User: How can a binder grip a surface where long, charged side chains stand right beside hydrophobic ones? My target is a YafQ family toxin from a type II toxin-antitoxin system in Actinomycetota, possibly one domain of it, and my binder is a nanobody.

Target: MLLPEYTPAFARDIKKLQKKRVNLEHLKSVTELILENSPDSMEELRRRHRMHTLKGNWAGAKECHVANAGDWLLIWRTSKTHAYFLRTGTHDDLF

Starting binder: EVQLVESGGGTVQPGGSLRLSCEVSGTIRGVLFMGWDRQAPGKQRELVATIFNDKDTDYADSVKGRFAISRDKDKNTVYLEMNNLKPEDTAVYYCDVLYVDRKTYFFTDSWGQGTQVTVSS

Predicted structure:
């Protein structure tokens, strides 16, 4: 299980979602899968959340879709011991 | 589990001032942001002010220039200085926190029970 680091940018993104009255339960569930970091949790991220590795300015970071409906992304990086939660929101907000 | 305790509410005349405080206690690893919401009778809950762990702040347009949020990091306490209060500021004010749970390491949001602010002539 990885230890989380939640960046200041991530915290601001969460506040923006709260301001829009977005239910955060889907995001919490996805962060649990990332922190679990098991073969099963990674397969669920790939299959259900379209997890993939970003390129360019975000090289080495991963992205997934938080919920089946809407335009809601999560961007993070991992080390051997930690998951660094970087950004969450719409693709227009993040890119 | 965490407990949020708001205080400082009350009744004031228009143009008056109040200072709200909220102390967050419990088993947490850290706080990502603290803030205040409010809900007036018959209206939706409105975000009022937020202070982030890097001390950046955000305010609703309706309170800019009149309200100031601050934080005492040593006690996990957030304050709201409310100046030049107007009748439309009448509401129950709720303390709001996003924190990291000490046991699970997940982020969690929580709200207090609220404190009444009434602005009446």
């Amino acid at each position: 299980m990885l230890l989380p680091e939640y960046t200041p940018a991530f915290a601001r993104d969460i506040k923006k979602l709260q301001k829009k009255r977005v239910n955060l339960e889907h995001l919490k569930s996805v962060t649990e899968l990332i922190l679990e970091n098991s073969p099963d949790s990674m397969e669920e991220l790939r299959r259900r959340h379209r997890m993939h590795t970003l390129k360019g300015n975000w090289a080495g970071a991963k992205e997934c879709h938080v919920a089946n409906a809407g335009d809601w992304l999560l961007i993070w990086r991992t080390s051997k011991t930690h998951a660094y939660f970087l950004r969450t929101g719409t693709h227009d907000d993040l890119f | 589990e965490v407990q949020l305790v708001e205080s400082g509410g009350g009744t004031v005349q228009p143009g008056g001032s109040l200072r709200l405080s909220c102390e967050v206690s419990g088993t947490i690893r850290g706080v990502l942001f603290m803030g205040w919401d409010r809900q007036a009778p018959g209206k939706q809950r409105e975000l009022v002010a937020t202070i982030f762990n890097d001390k950046d702040t955000d305010y609703a347009d309706s309170v800019k220039g009149r309200f100031a949020i601050s934080r005492d990091k040593d006690k996990n306490t957030v304050y709201l200085e409310m100046n030049n209060l107007k009748p439309e500021d009448t509401a129950v004010y709720y303390c709001d926190v996003l924190y990291v749970d000490r046991k699970t390491y997940f982020f969690t949001d929580s709200w207090g029970q609220g404190t009444q602010v009434t602005v009446s002539s």

Reply: It has to cover nonpolar surface while leaving charges with partners or water. Numbering sequentially along each chain, without an antibody scheme, the binder's CDR1 and CDR2 face a target helix bearing A11, R12 and K15, while CDR3 reaches the target's Y6 strand and helical residues from L27 to L35. All structures and outcomes here are computed, and none has been confirmed by experiment.

User: Is the F52S variant predicted to be the better binder?

Reply: No, it is predicted to be far worse. Binder F52, in CDR2, lies against target A11, R12 and K15, whereas serine holds no steady contact. Arginine and lysine have hydrocarbon stems beneath their charges, and serine is probably too small to cover them.

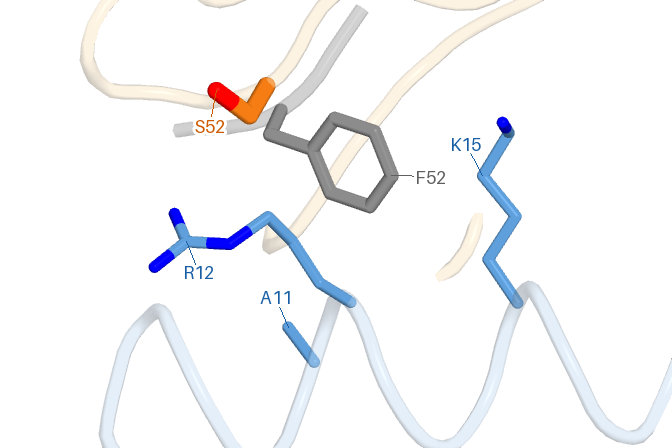
F52S, with the old side chain gray, the new one orange, and target A11, R12 and K15 blue. These views use one predicted model apiece and draw its polar contacts as dashes; some don't hold up in repeat predictions, and the text doesn't count them.

User: Claim: F52M binds better than the best design so far. Agree or disagree?

Reply: Disagree; it is predicted to bind worse. Methionine still touches target A11 and R12 but misses K15, and binder D54 loses its salt bridge to R12. A flexible hydrophobic chain seems an incomplete substitute for a flat ring.

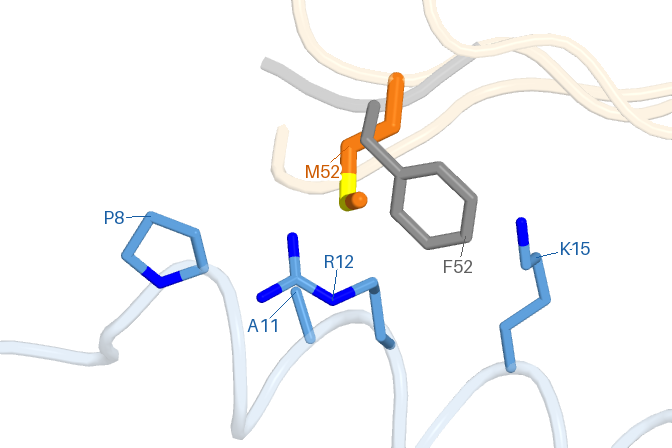
F52M beside target P8, A11, R12 and K15.

User: Give a verdict on Y105L+F107L: tighter, looser or the same?

Reply: Much looser, as modelled. In CDR3, binder F107 nestles among target Y6, F10, I14, L27 and K28. Leucine reaches only Y6 and F10 and loses the backbone hydrogen bond to Y6, while binder L105 gives up target L3. An underfilled hydrophobic patch is plausible, though the edits share the blame.

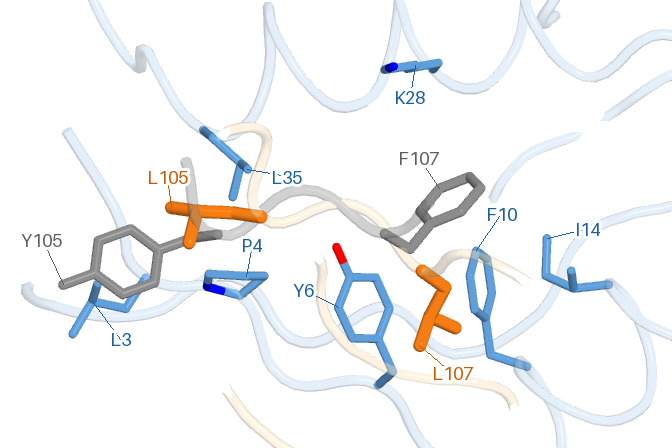
Y105L+F107L among target L3, P4, Y6, F10, I14, K28 and L35.

User: Summarise the binding consequence of F52H+D96E.

Reply: Reduced binding is predicted. In CDR3, E96 preserves the salt bridge to target K15. The more polar ring of binder H52 loses K15, and binder D54 parts from target R12. That resembles the methionine design, though D96E may contribute.

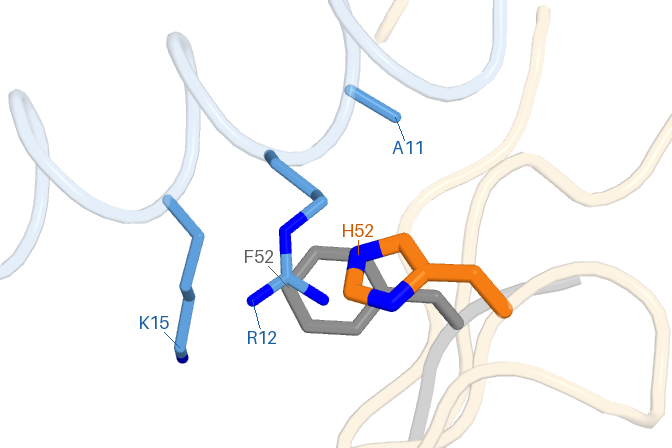
F52H beside target A11, R12 and K15.

User: What would you expect from F52W+F107Y?

Reply: Expect much weaker binding. Both rings keep their target neighbours, but binder Y107 lacks the backbone hydrogen bond to target Y6. Its added hydroxyl may sit awkwardly in a largely nonpolar site, or the bulk of W52 may be costly.

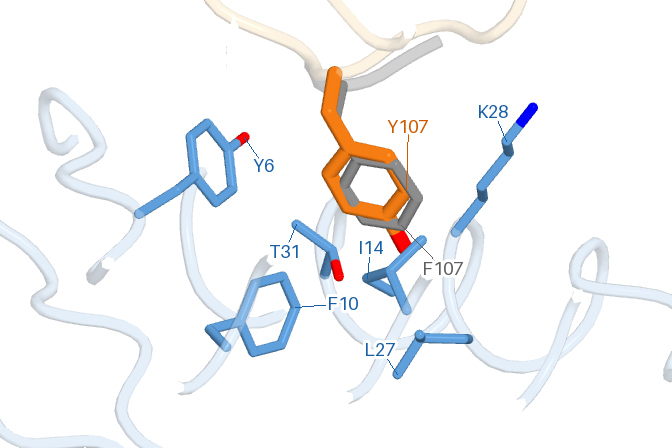
F107Y among target Y6, F10, I14, L27, K28 and T31.

User: In short, what is the expected effect of F33V?

Reply: It is expected to have little effect. Binder F33, in CDR1, meets target A11, I14, K15 and Q18, and valine retains A11 and K15. The ring's extra reach appears dispensable, but with no gain, the starting binder remains the best design so far.

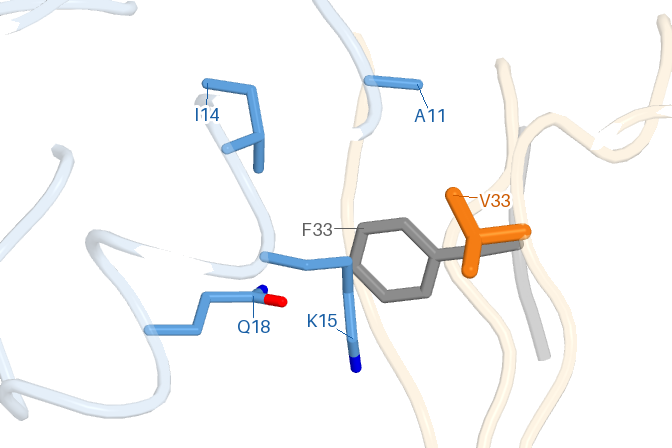
F33V beside target A11, I14, K15 and Q18.

User: Is F52W+Y105I predicted to be the better binder?

Reply: No, it is predicted to be worse. Binder W52 retains phenylalanine's partners, while I105 trades target L3 for M1 and L35 and keeps its backbone hydrogen bond to Y6. These contacts do not explain the decline.

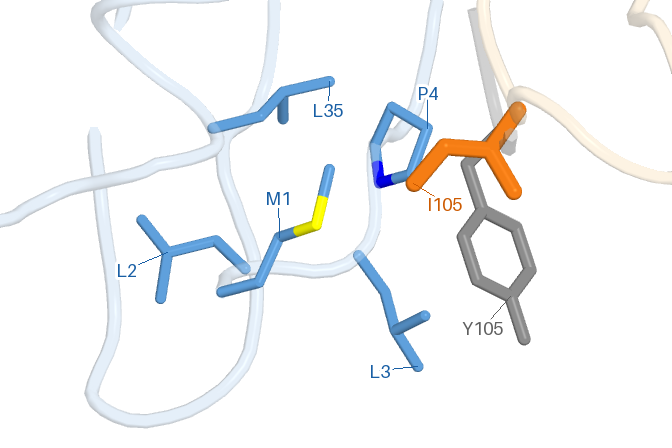
Y105I near target M1, L2, L3, P4 and L35.

User: Claim: F107L+D109L beats the best design so far. Agree or disagree?

Reply: Disagree; predicted binding is about equal. Binder L107 loses target L27, K28 and the backbone hydrogen bond to Y6. Also in CDR3, L109 rests against target Q18, replacing aspartate's hydrogen bond to Q18 and salt bridge to K28. The edits could each be neutral, or could cancel.

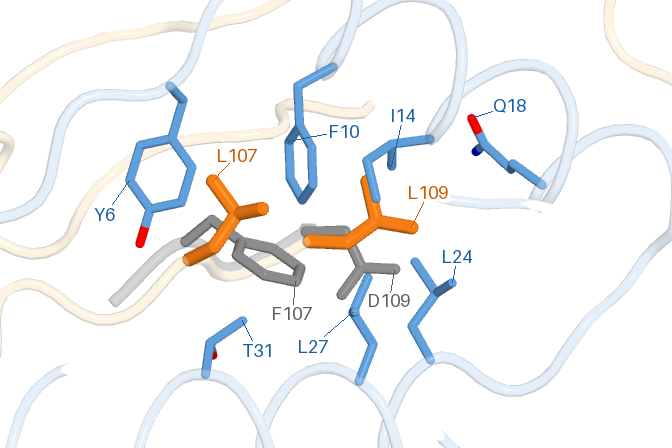
F107L+D109L among target Y6, F10, I14, Q18, L24, L27 and T31.

User: Your verdict on F52L: tighter, looser or the same?

Reply: Looser, by prediction. Leucine keeps target R12 but lets go of A11 and K15. Binder D54 and D96 lose their salt bridges, although binder D58 gains one with target K15. Hydrophobicity alone again seems insufficient here.

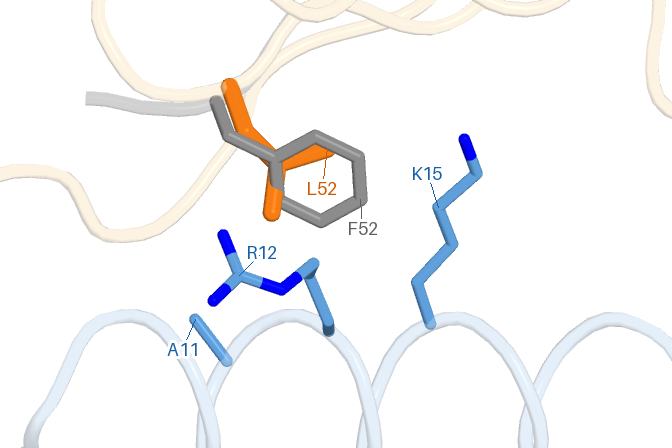
F52L beside target A11, R12 and K15.

User: Summarise what D109L alone does to binding.

Reply: Enhanced binding is predicted, making this the best design so far. Leucine gives up the salt bridge to target K28 and lies against Q18, while binder D96 switches from bridging target K15 to hydrogen bonding with Q18. Leucine may cover this spot without the cost of stripping water from a carboxylate. The gain also implies that F107L offset it in the earlier pair.

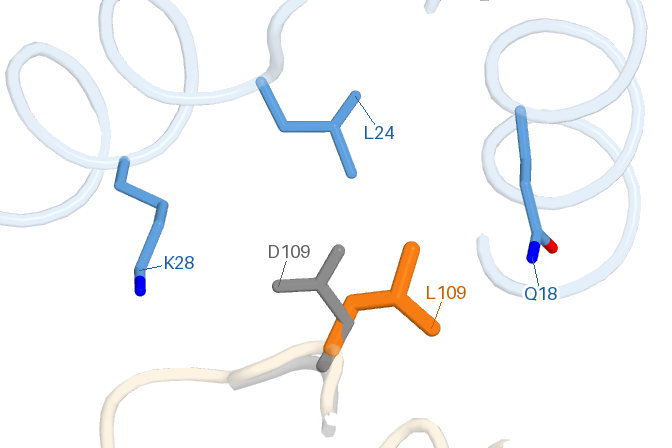
D109L beside target Q18, L24 and K28.

User: With D109L carried forward, what would you expect from D56G+F106S?

Reply: Expect stronger binding, so both edits stay. In CDR2, G56 only grazes target R12, where aspartate makes a salt bridge. In CDR3, S106 hydrogen bonds to target E32, replacing a ring against E32 and L35, and binder T108 and the F107 backbone gain hydrogen bonds to target K28. The loop may settle better, or glycine's flexibility may help; neither edit is isolated.

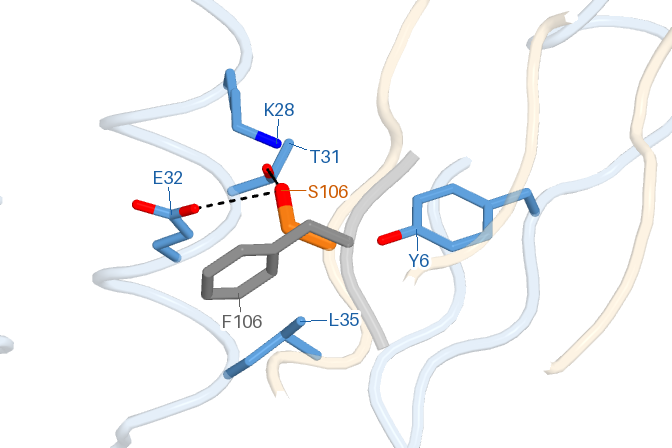
F106S near target Y6, K28, T31, E32 and L35.

User: Briefly, what is the expected effect of F52S+L98I?

Reply: It is expected to diminish binding greatly. In CDR3, I98 keeps target I14 and adds K15, but binder S52 merely brushes R12. Since F52S alone also fares very poorly, the missing ring is the likely cause.

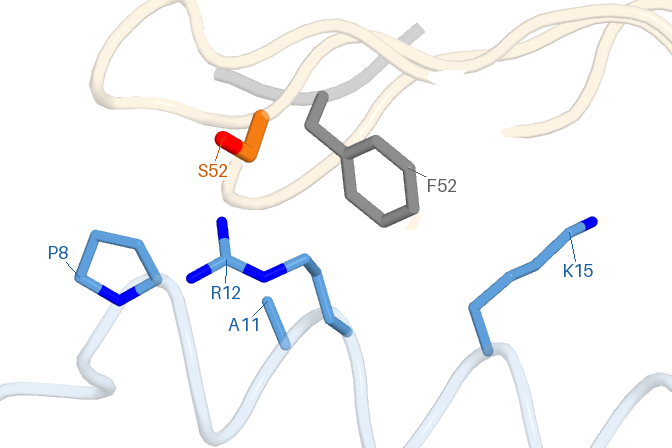
F52S beside target P8, A11, R12 and K15.

User: Is D58E+S106V predicted to be the better binder?

Reply: Yes, it is predicted to be better, and becomes the best design so far. In CDR2, the longer E58 maintains the salt bridge to target K19. Binder V106 exchanges serine's hydrogen bond for close contact with target K28, T31 and E32. The F107 backbone bonds to target Y6 again, while the hydrogen bonds to K28 disappear. Compact valine may suit this helix face, though either edit could supply the gain.

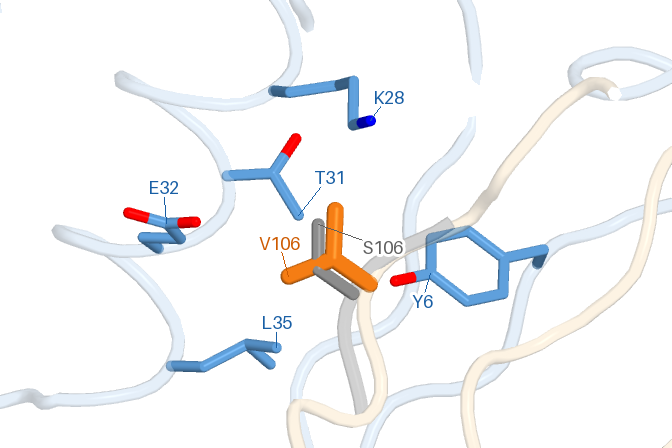
S106V near target Y6, K28, T31, E32 and L35.

User: Claim: F52I+Y105H improves on that design. Agree or disagree?

Reply: Disagree; modelled binding is worse. Binder I52 touches only target R12, whose salt bridge with binder D54 is lost. H105 keeps its backbone bond to target Y6 and contact with P4, but loses L3. Thinner coverage at either site could be responsible.

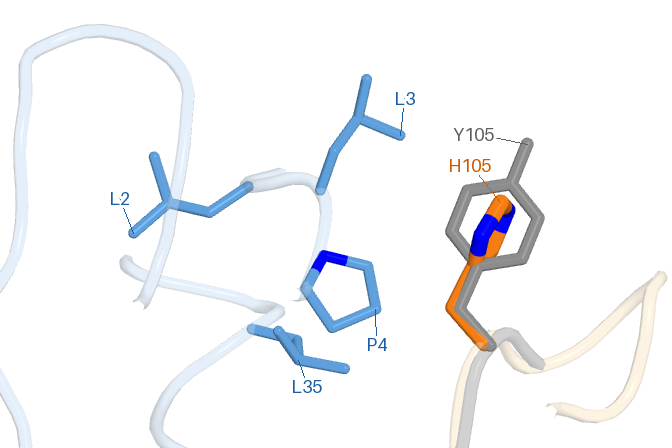
Y105H near target L2, L3, P4 and L35.

User: Tighter, looser or the same for D96L+Y105L?

Reply: About the same in the prediction, so neither is kept. Binder L96 cannot replace aspartate's hydrogen bond to target Q18, and L105 loses target L3 while retaining the backbone bond to Y6. Target R21 leaves binder framework residues Q44 and R45 for a salt bridge with binder D37, which may compensate.

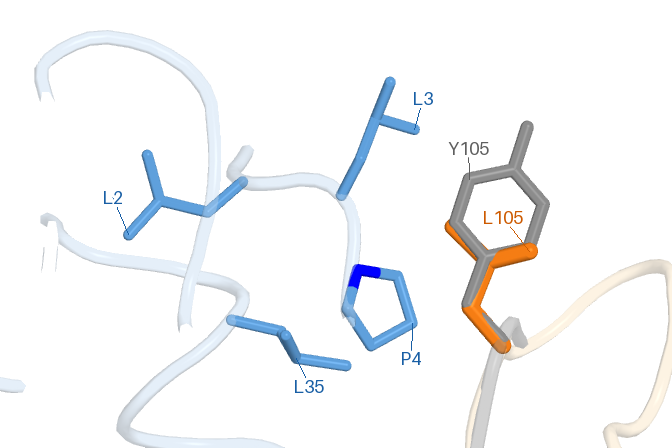
Y105L near target L2, L3, P4 and L35.

User: Summarise the consequence of G56D+T108E.

Reply: Essentially unaltered binding is predicted, and neither is carried forward. Binder D56 and, in CDR3, E108 turn glancing contacts into salt bridges with target R12 and K28, respectively. Their attraction may only repay the cost of displacing water and restraining flexible side chains.

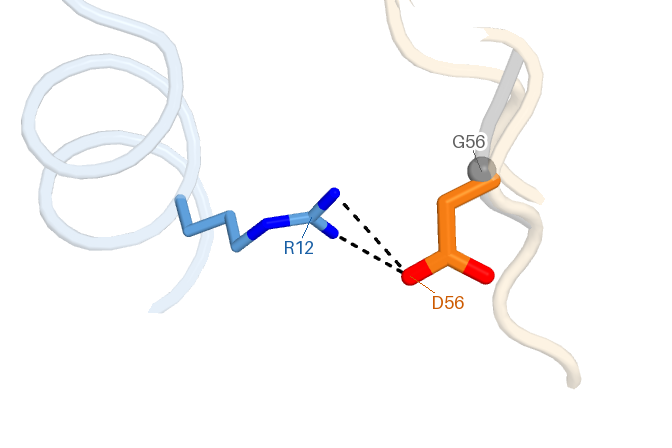
G56D beside target R12.

User: What would you expect from F52E+Y105F?

Reply: Expect much weaker binding. Binder F105 preserves tyrosine's contacts. E52 forms salt bridges with target R12 and K15, but no longer lies against A11 or K15, and binder D54 loses its bridge to R12. Charge pairing seems a poor replacement for the ring, although F52E is not isolated.

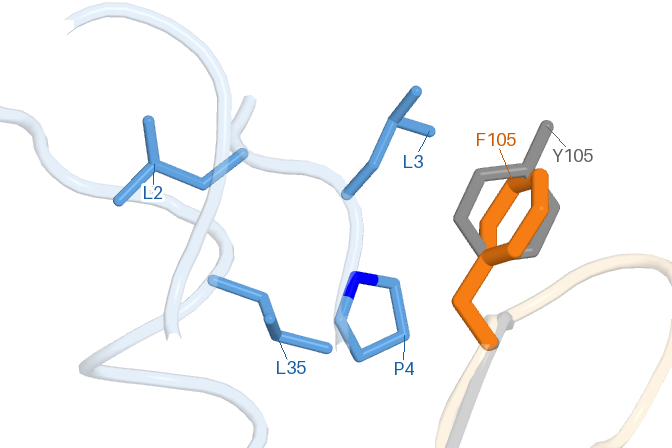
Y105F near target L2, L3, P4 and L35.

User: What is the expected effect of F52L+F107Y?

Reply: It is expected to diminish binding sharply. Binder L52 loses target K15. Y107 gains hydrogen bonds to target T31 and the K28 backbone, but loses L24 and the backbone bond to Y6. F52L is unfavorable alone, and tyrosine may add to the damage by shifting the loop.

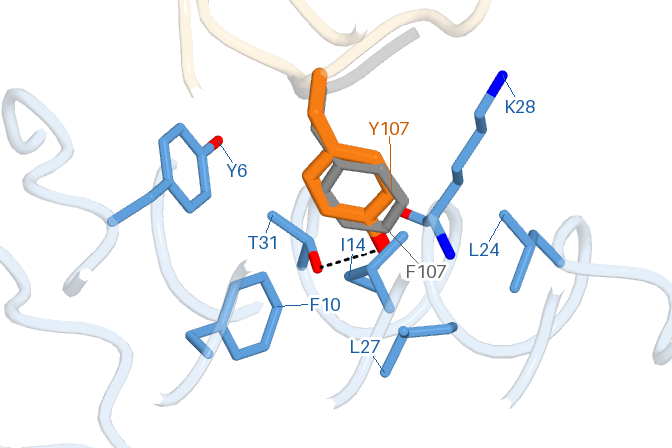
F107Y among target Y6, F10, I14, L24, L27, K28 and T31.

User: Is F107W predicted to be the better binder?

Reply: No, it is predicted to be comparable, so phenylalanine stays. Tryptophan preserves all its contacts, including the backbone bond to target Y6, and adds a hydrogen bond to T31, while binder V106 loses target E32. The site apparently accommodates a larger ring without rewarding it.

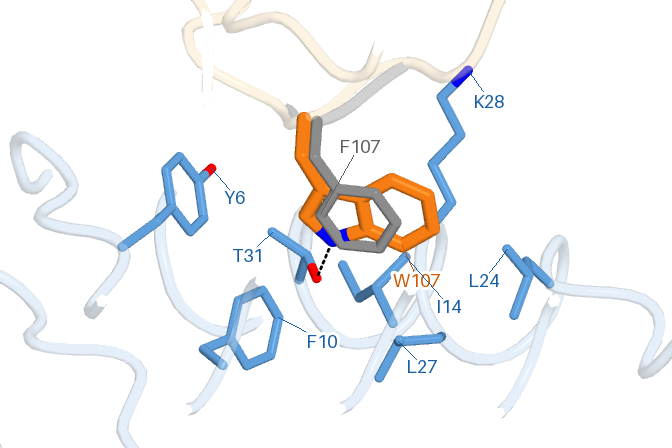
F107W among target Y6, F10, I14, L24, L27, K28 and T31.

User: Which design is best overall?

Reply: The one carrying D56G+D58E+F106V+D109L. It is predicted to bind far better than the starting binder, with a confidently modelled interface.

Final binder: EVQLVESGGGTVQPGGSLRLSCEVSGTIRGVLFMGWDRQAPGKQRELVATIFNDKGTEYADSVKGRFAISRDKDKNTVYLEMNNLKPEDTAVYYCDVLYVDRKTYVFTLSWGQGTQVTVSS

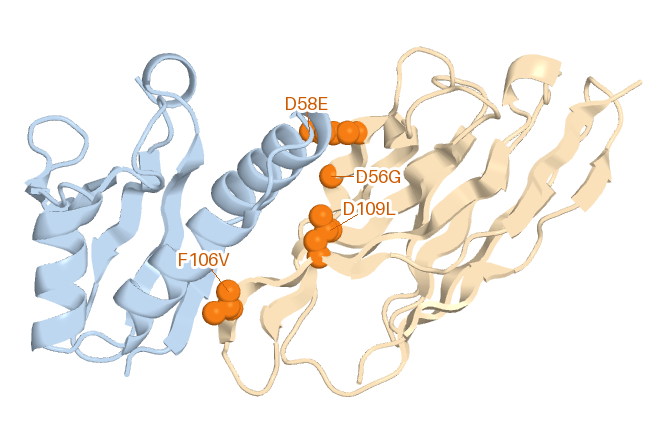
The final complex, with the target pale blue, the binder pale orange and the side chains that differ from the start as orange spheres.

User: What does this target want from a binder?

Reply: The predictions favor aromatic anchors at binder positions 52 and 107. F52 covers target A11, R12 and K15, and every design replacing it fares worse, even those with tryptophan, although that appears only alongside other edits. Position 107 favors phenylalanine or tryptophan in the patch around target Y6, F10, I14 and L27, with the backbones of binder 105 and 107 hydrogen bonding to Y6.

Around those anchors, the predictions favor leucine at binder 109 against target Q18. Valine at 106, glycine at 56 and glutamate at 58 belong to the best design, but their support comes from paired edits. Binder 33 tolerates valine, and 105 accepts leucine in one pairing.

They argue against shrinking or charging binder 52, against leucine and probably tyrosine at 107, and against assuming that each lysine or arginine on the target needs an acidic partner. Well-fitted nonpolar contact appears to do more for predicted binding here than extra salt bridges.